# Fitting a minibinder to a Streptomyces fasciclin

A lone aspartate sits among hydrophobic side chains on the strands of our target, a beta-Ig-H3/fasciclin protein from Streptomyces. Against that surface we set a 94-residue minibinder and a series of its mutants. Every structure and every effect on binding here is computed, not measured.

The target sequence: MRMSRRAAQAALTAAVLGGSMIVTATPAAAATLAPSCVGRMVTQTTDGFDVLLSNKCGYEVSVRVDVSLAPDSPCYVMSKGTSKLYIYHGILGNYTRTINC

The starting binder: GDEDVIARLRRRHEALIEAGSSDVELVKANPGRDYLLVRLPPPSRRERREIRAVARRLPDRVRAIFAADGSIAVVALAEDLARLKRLYARARAA

The two are predicted to dock like this:
Amino acid sequence: MRMSRRAAQAALTAAVLGGSMIVTATPAAAATLAPSCVGRMVTQTTDGFDVLLSNKCGYEVSVRVDVSLAPDSPCYVMSKGTSKLYIYHGILGNYTRTINC
Amino acid sequence: GDEDVIARLRRRHEALIEAGSSDVELVKANPGRDYLLVRLPPPSRRERREIRAVARRLPDRVRAIFAADGSIAVVALAEDLARLKRLYARARAA
């Protein structure tokens, strides 16, 4: 039940105003780079960039594309031997790295 | 021109799909979208420029992603996708 009501609860959480440090953080887990066996190919496009992620690790990984000046990609849970294509549309965001999630 | 490049890419996609090649992969991109990724052998510099130019002009029809070793991944777009997915499924069911 927490998941779908989380969307509404996220709105309710926004109403928790001036709460001291209530949600200052989940202590930021330091972002960790994806294993080097997660390949990436980045190509600039007319209106953004494409990232092809390839899981060559022999095991499942959870990774996302870290984008500067724009939201990151979703977290991708990738079975071994699979690929995922992230298409970014926008003029502000830039690829920075692929990180665990 | 662009149609000639796209026709050549389509023929390669179809041939590799029918062969059951491991160079073909069904790949998901942003919600609600599938692509058939085909990894090509390293193209000549001229061919790279041709493919890159088509992908820039017609991104809804061709996506091209280049590796450092000169190979590329070419992704078929929605106008052919239903037919190519059926071909892909048939080849893998064999």

Binder strand 1 runs along target residues Thr82 to Leu85, while strand 3 faces target Met41, Thr43, Leu52 and that aspartate, Asp50. All edits are to the binder, and each mutant is built on and compared with the best design so far, which we call the template.

## I65M and A73L

Ile65, on binder strand 3, rests against target Met41, Asp50 and Leu52, and Ala73, on strand 4, just grazes that leucine. With methionine and leucine in their places, the mutant is predicted to bind far worse. It has no reliable placement on the target, so we can only guess that the reshaped side chains crowd each other.

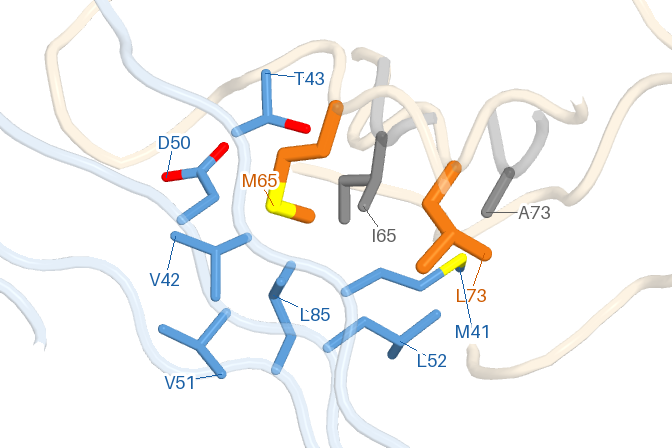
I65M and A73L overlaid on the template's pose near target Met41, Asp50 and Leu52, with old side chains gray, new ones orange and target residues blue. Throughout, dashed lines are the polar contacts of just the one model drawn; the description keeps to bonds found in a majority of the models.

## R39K and R63Y

Now take two binder arginines. Arg39, on strand 2, hydrogen-bonds to target Ser54 and Ser83; Arg63, on strand 3, forms a salt bridge with target Asp50 and leans on Ile87. Computed binding drops steeply, and the pose is uncertain. Tyrosine cannot supply the charge that pairs with the aspartate, a plausible cause, although the lysine may contribute.

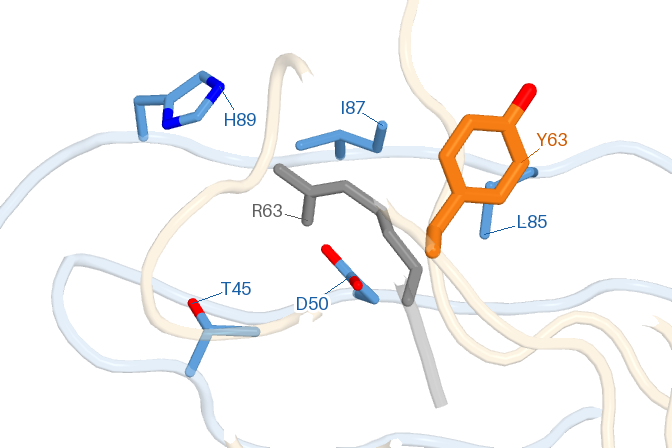
R63Y overlaid on the template's pose beside target Asp50 and Ile87.

## A29K and A64I

Here two binder alanines grow: Ala29, on strand 1, which lies against target Leu85, and Ala64, on strand 3, which brushes target Thr43. The calculation strongly disfavors the pair. No dependable complex emerges, perhaps because the larger side chains hold the two backbones apart.

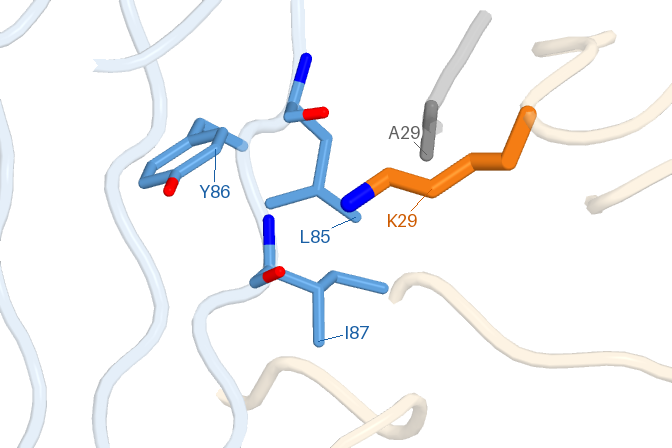
A29K overlaid on the template's pose near target Leu85, Tyr86 and Ile87.

## P31E and I72M

Pro31 and Ile72 lie in binder loops, and neither keeps a contact with the target. This mutant is superior by the score and becomes the template. Glu31 just reaches target Ile87, while Met72 stays out of contact. So little contact hardly explains the gain; removing proline may let the loop settle.

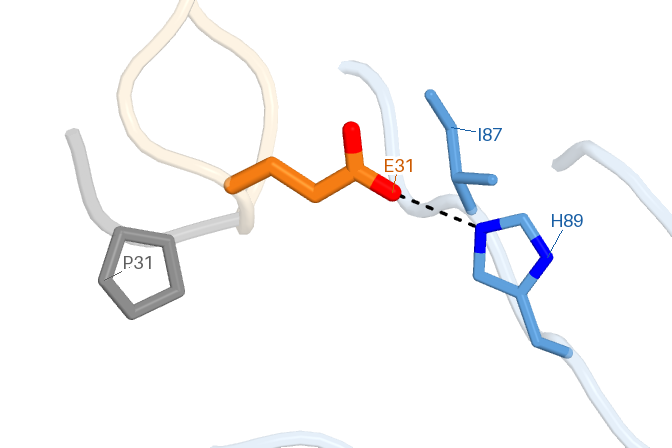
P31E beside target Ile87 and His89.

## E25L and Y35F

Both edits remove polar groups. Binder Glu25, on strand 1, hydrogen-bonds to the backbone and side chain of target Ser83, and Tyr35, on strand 2, covers target Leu85 and Ile87. Together they are expected to reduce affinity greatly. The model finds no convincing pose. Leucine cannot make the glutamate's hydrogen bonds, though the missing tyrosine hydroxyl could also matter.

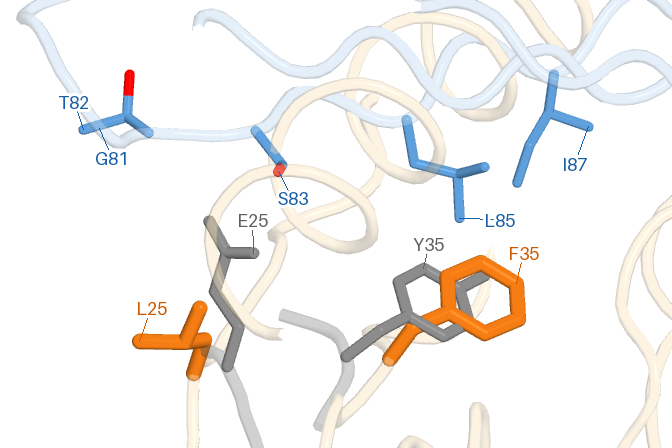
E25L and Y35F overlaid on the template's pose near target Ser83, Leu85 and Ile87.

## A29S, I65H and V74F

In this template, Ala29 touches target Leu85, Ile65 touches target Met41 and Leu52, and Val74, on strand 4, has no lasting target contact. Computed binding goes up, and we carry all three edits forward.

Binder Ser29 now reaches target Ile87 too, as does Glu31. His65 adds contact with target Asp50 and a hydrogen bond to Thr43, while Phe74 makes no steady contact. In exchange, binder Tyr35 leaves Ile87 and Phe66 loses its backbone bond to Thr43. Histidine may suit this partly polar patch, but we cannot divide the credit.

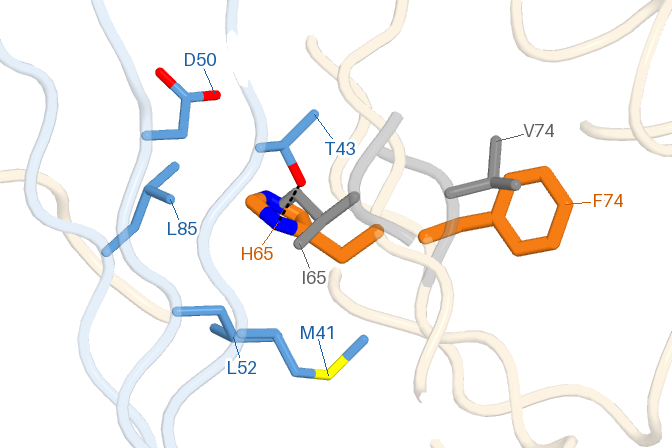
I65H and V74F near target Met41, Thr43, Asp50 and Leu52.

## R39M and H65M

Binder Arg39 by now has no persistent target contact, whereas His65 holds the patch around target Thr43. With methionine at both, the mutant is far inferior by the score. The binder sits differently, with Met65 on target Leu52 and Leu85 and Met39 skimming target Ser83. Both mutants with Met65 fare badly, hinting that a flexible chain anchors poorly here, but each has a second edit.

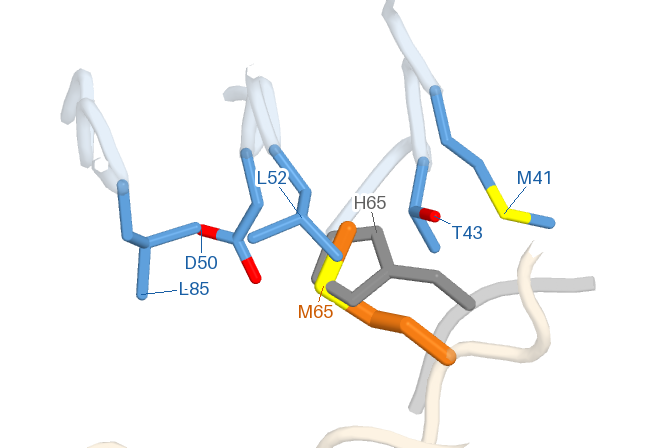
H65M among target Met41, Thr43, Leu52 and Leu85.

## N30Y and R63K

Binder Asn30, in the loop after strand 1, hydrogen-bonds to the target backbone at Leu85 and Ile87 and nestles against Tyr86. Arg63 still pairs with target Asp50. The prediction is for much worse binding, with no trustworthy pose. Tyrosine may be too bulky for this loop, and lysine, though positive, lacks arginine's reach and broad hydrogen-bonding tip.

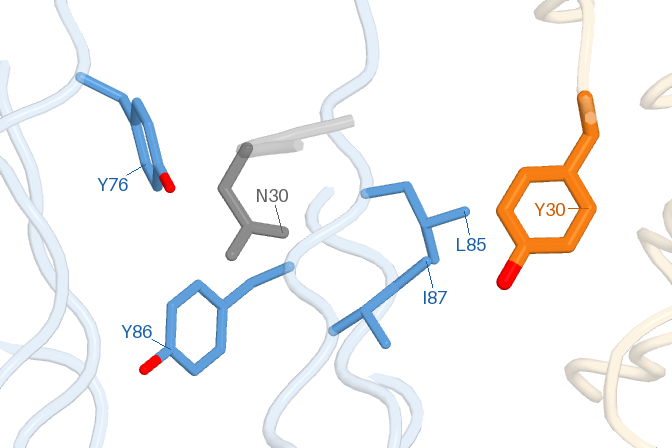
N30Y overlaid on the template's pose near target Tyr76, Tyr86 and Ile87.

## K28E and L81V

Lys28, on binder strand 1, makes a backbone hydrogen bond to target Lys84; Leu81, on helix 3, has no steady target contact. The calculation disfavors this mutant. Yet Glu28 gains a salt bridge to target Lys84 and a backbone bond to Leu85, with mixed packing changes nearby. The contacts do not explain the loss, and the smaller valine might weaken the binder's own fold.

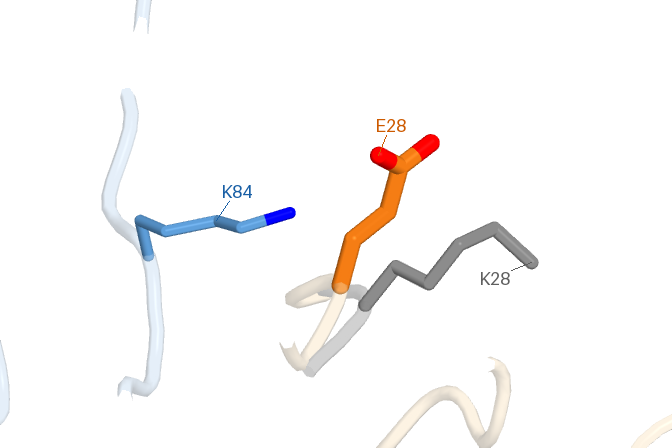
K28E beside target Lys84.

## V27F and Y35G

One ring arrives and another leaves. Val27, on binder strand 1, touches target Ser83, and Tyr35 touches target Leu85. Predicted affinity falls sharply. Phe27 reaches Leu85, but Gly35 holds nothing, and binder Glu25 and Ser29 lose packing. Glycine probably leaves a gap and loosens strand 2, and the new ring may displace its neighbors.

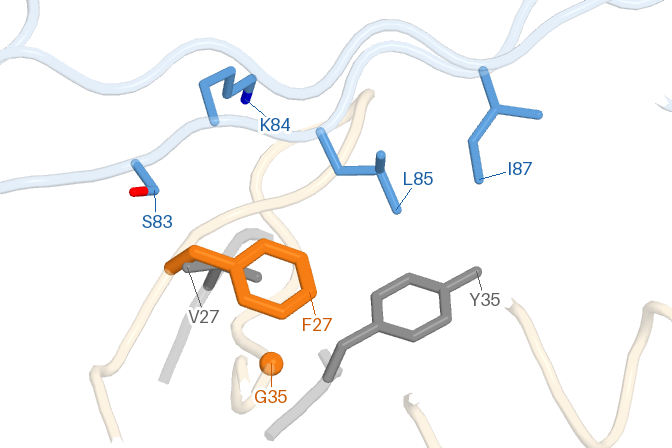
V27F and Y35G near target Ser83, Leu85 and Ile87.

## R39A and A67V

Binder Arg39 has no stable partner on the target, and Ala67, in the loop after strand 3, only grazes target Met41. This mutant is predicted to bind worse. Ala39 and Val67 leave that contact picture unchanged, so the interface offers no explanation.

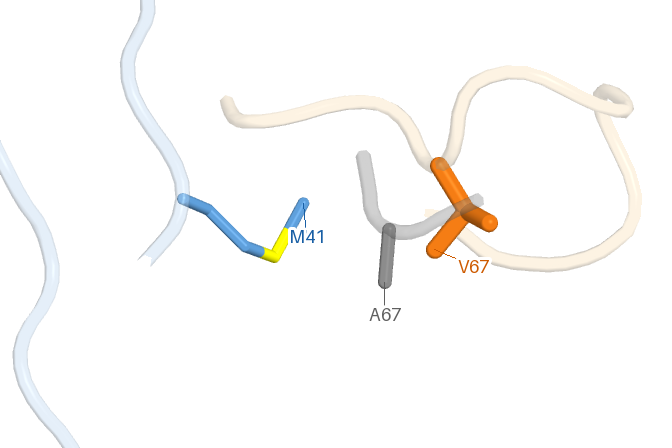
A67V beside target Met41.

## E25Q and E31D

Consider two conservative swaps. Binder Glu25 lies against target Thr82 and bonds to Ser83, while Glu31 rests on target Ile87 and hydrogen-bonds to His89. Computed binding goes down a long way. Gln25 keeps the hydrogen bonds but loses the packing; Asp31 keeps Ile87 but loses His89. Charge at the first position and length at the second may both count.

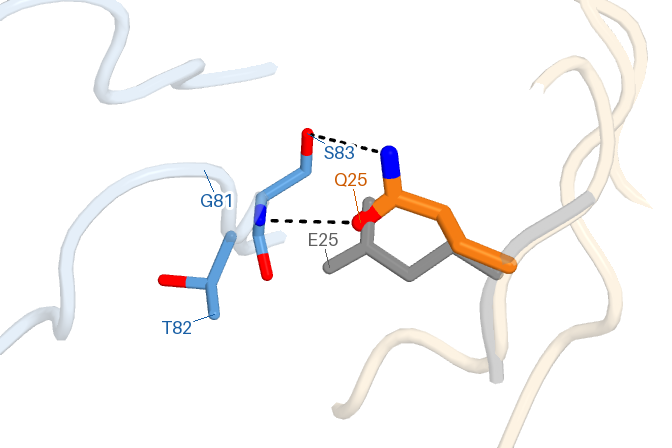
E25Q near target Gly81, Thr82 and Ser83.

## K28E and N30D

These edits put acids at binder Lys28, whose backbone bonds to target Lys84, and Asn30, which follows target Leu85 to Ile87. The result is strongly disfavored by the calculation. Glu28 again bridges to Lys84. Asp30 retains its bonds to the target backbone but trades packing on Ile87 for target Tyr76. A charge is plausibly costly in these largely nonpolar surroundings.

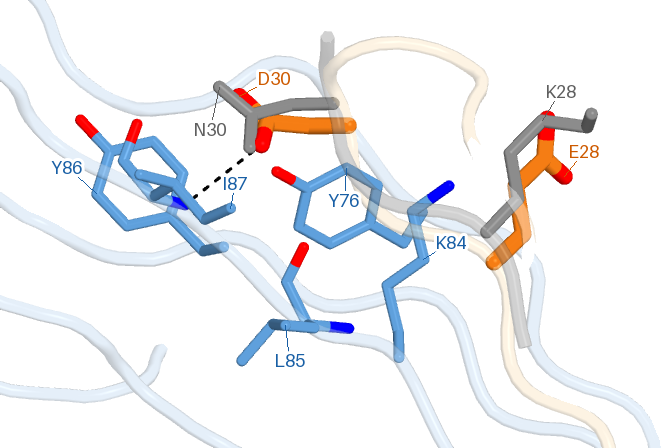
N30D and K28E near target Tyr76, Lys84, Tyr86 and Ile87.

## E25L and V27Q

Binder Glu25 and Val27 both meet target Ser83, and these edits reverse their polar and nonpolar roles. A large loss of affinity is expected, and the binder cannot be placed with confidence. Every replacement of Glu25 we have seen accompanies a steep decline, which suggests, without isolating it, that the carboxylate matters.

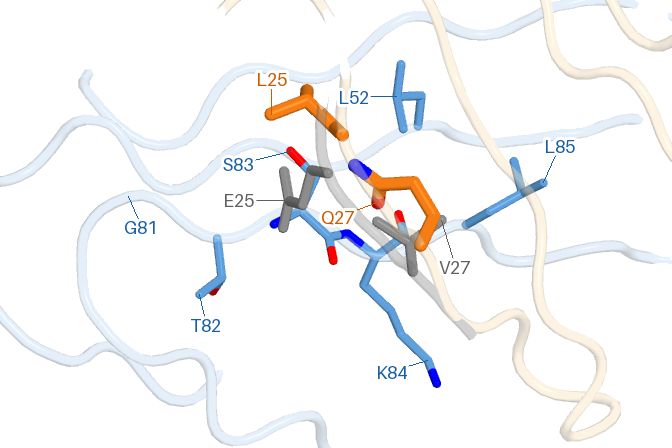
E25L and V27Q overlaid on the template's pose near target Thr82, Ser83 and Lys84.

## L37K and R56K

Leu37, on binder strand 2, touches target Leu52, and Arg56, on helix 2, touches target Thr46. With lysine at both, computed binding is essentially unchanged, and the template stays. Lys37 keeps the leucine contact and adds a hydrogen bond to target Ser83, while Lys56 scarcely reaches Thr46. Small gains and losses may cancel.

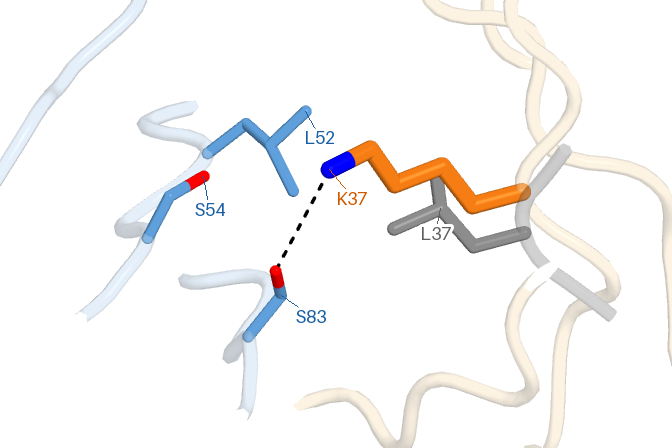
L37K near target Leu52, Ser54 and Ser83.

## K28E and H65L

Binder Lys28 bonds through its backbone to target Lys84; His65 contacts target Met41, Asp50 and Leu52 and hydrogen-bonds to Thr43. The mutant is about level by the score and is not kept. Glu28 forms its salt bridge, and Leu65 exchanges the hydrogen bond for packing on target Thr43 and Val51, while binder Glu25 loses packing. Broader nonpolar contact may offset what is lost.

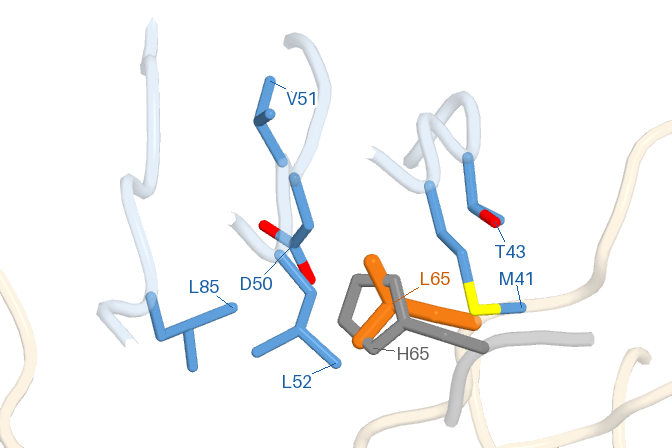
H65L among target Met41, Thr43, Val51 and Leu52.

## K28E and H65F

We start again from binder Lys28, beside target Lys84, and His65, bonded to target Thr43, now with phenylalanine at 65. This pair is expected to enhance affinity, and it becomes the template.

Phe65 spans target Met41, Thr43, Asp50, Val51, Leu52 and Leu85, and binder Ala64 gains a backbone bond to Thr43. Glu28 pairs with the target backbone at Leu85, without the salt bridge. Only position 65 differs from the preceding mutant, so phenylalanine is favored over leucine, probably because its broad ring fills the patch better.

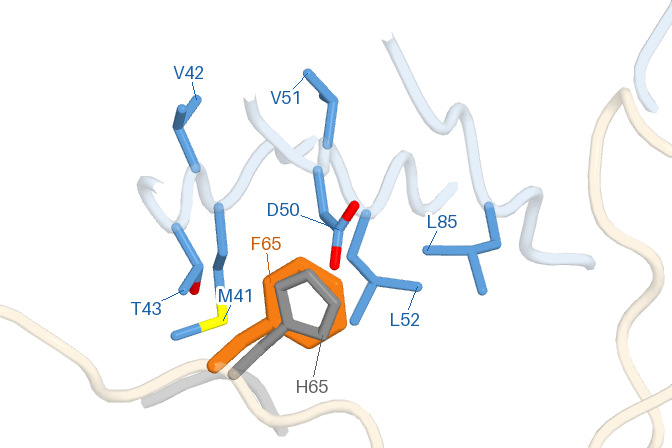
H65F among target Met41, Thr43, Asp50, Leu52 and Leu85.

## F65S and A67L

Now we shrink binder Phe65, which covers that patch, and enlarge Ala67, at the edge of target Met41. The mutant is predicted to bind far worse. Ser65 contacts only target Thr43, with a hydrogen bond, and Leu67 settles on Met41. Neither appears to make up for the missing ring.

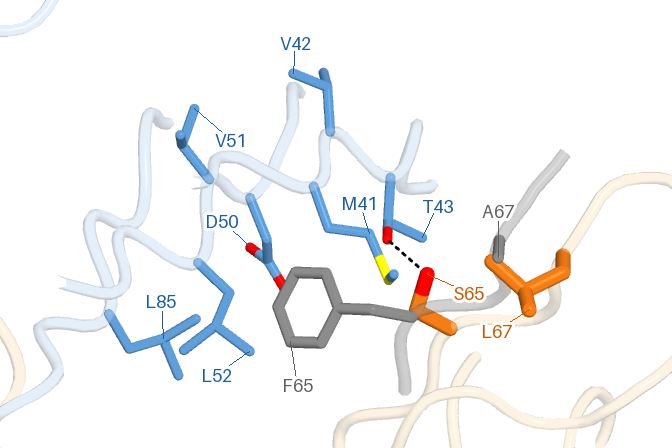
F65S and A67L near target Met41, Thr43 and Leu52.

## N30D and A67I

Binder Asn30 lies along target Leu85 to Ile87, and Ala67 lightly touches target Met41. By the score, this mutant is much inferior. Asp30 loses Ile87 and turns toward target Pro74 and Tyr76, while Ile67 gains nothing. Both mutants carrying N30D fall far, with different partners, so the neutral amide is probably preferred.

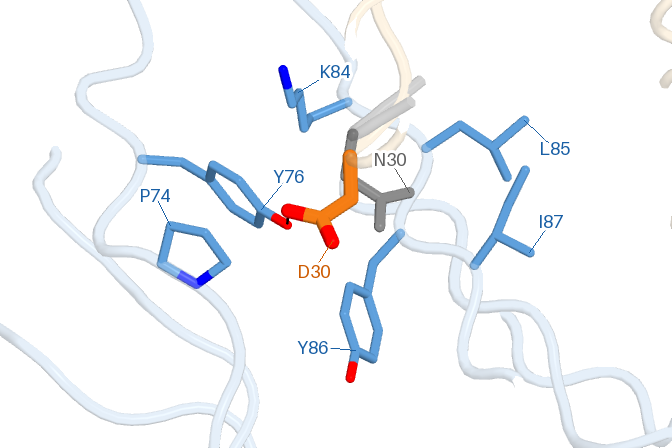
N30D near target Pro74, Tyr76, Tyr86 and Ile87.

## The design with K28E, A29S, P31E, I65F, I72M and V74F

The best design overall is the template established by K28E and H65F. It is predicted to bind far better than the start, with a confidently modelled interface in which binder Phe74 also meets target Met41 and Leu52.

Its sequence: GDEDVIARLRRRHEALIEAGSSDVELVESNEGRDYLLVRLPPPSRRERREIRAVARRLPDRVRAFFAADGSMAFVALAEDLARLKRLYARARAA

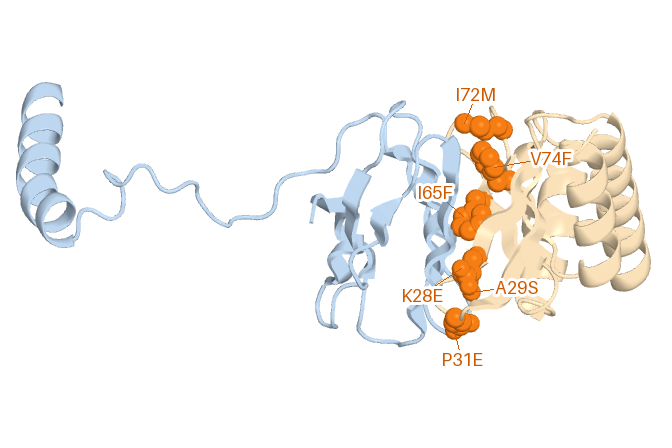
The whole final complex, with the target pale blue, the binder pale orange and side chains that differ from the start as orange spheres.

So what does this target want? The predictions favor a broad hydrophobic ring at binder position 65, over target Met41, Val51 and Leu52, with Phe74 alongside. The remaining preferences rest on combined edits and are less certain. Along the target strand from Thr82 to His89, they are binder Glu25 for hydrogen bonds, a compact residue at 29, neutral Asn30, a glutamate at 31, and backbone pairing through positions 28 and 30. They also include keeping binder Tyr35 on target Leu85 and binder Arg63 paired with target Asp50.

Lysines at binder positions 37 and 56 appear tolerated. The calculations disfavor mutants that put serine or methionine at 65, charge or bulk at 30, or glycine at 35, and those that replace Glu25 or Arg63. An added salt bridge to target Lys84 is no guarantee of better predicted binding.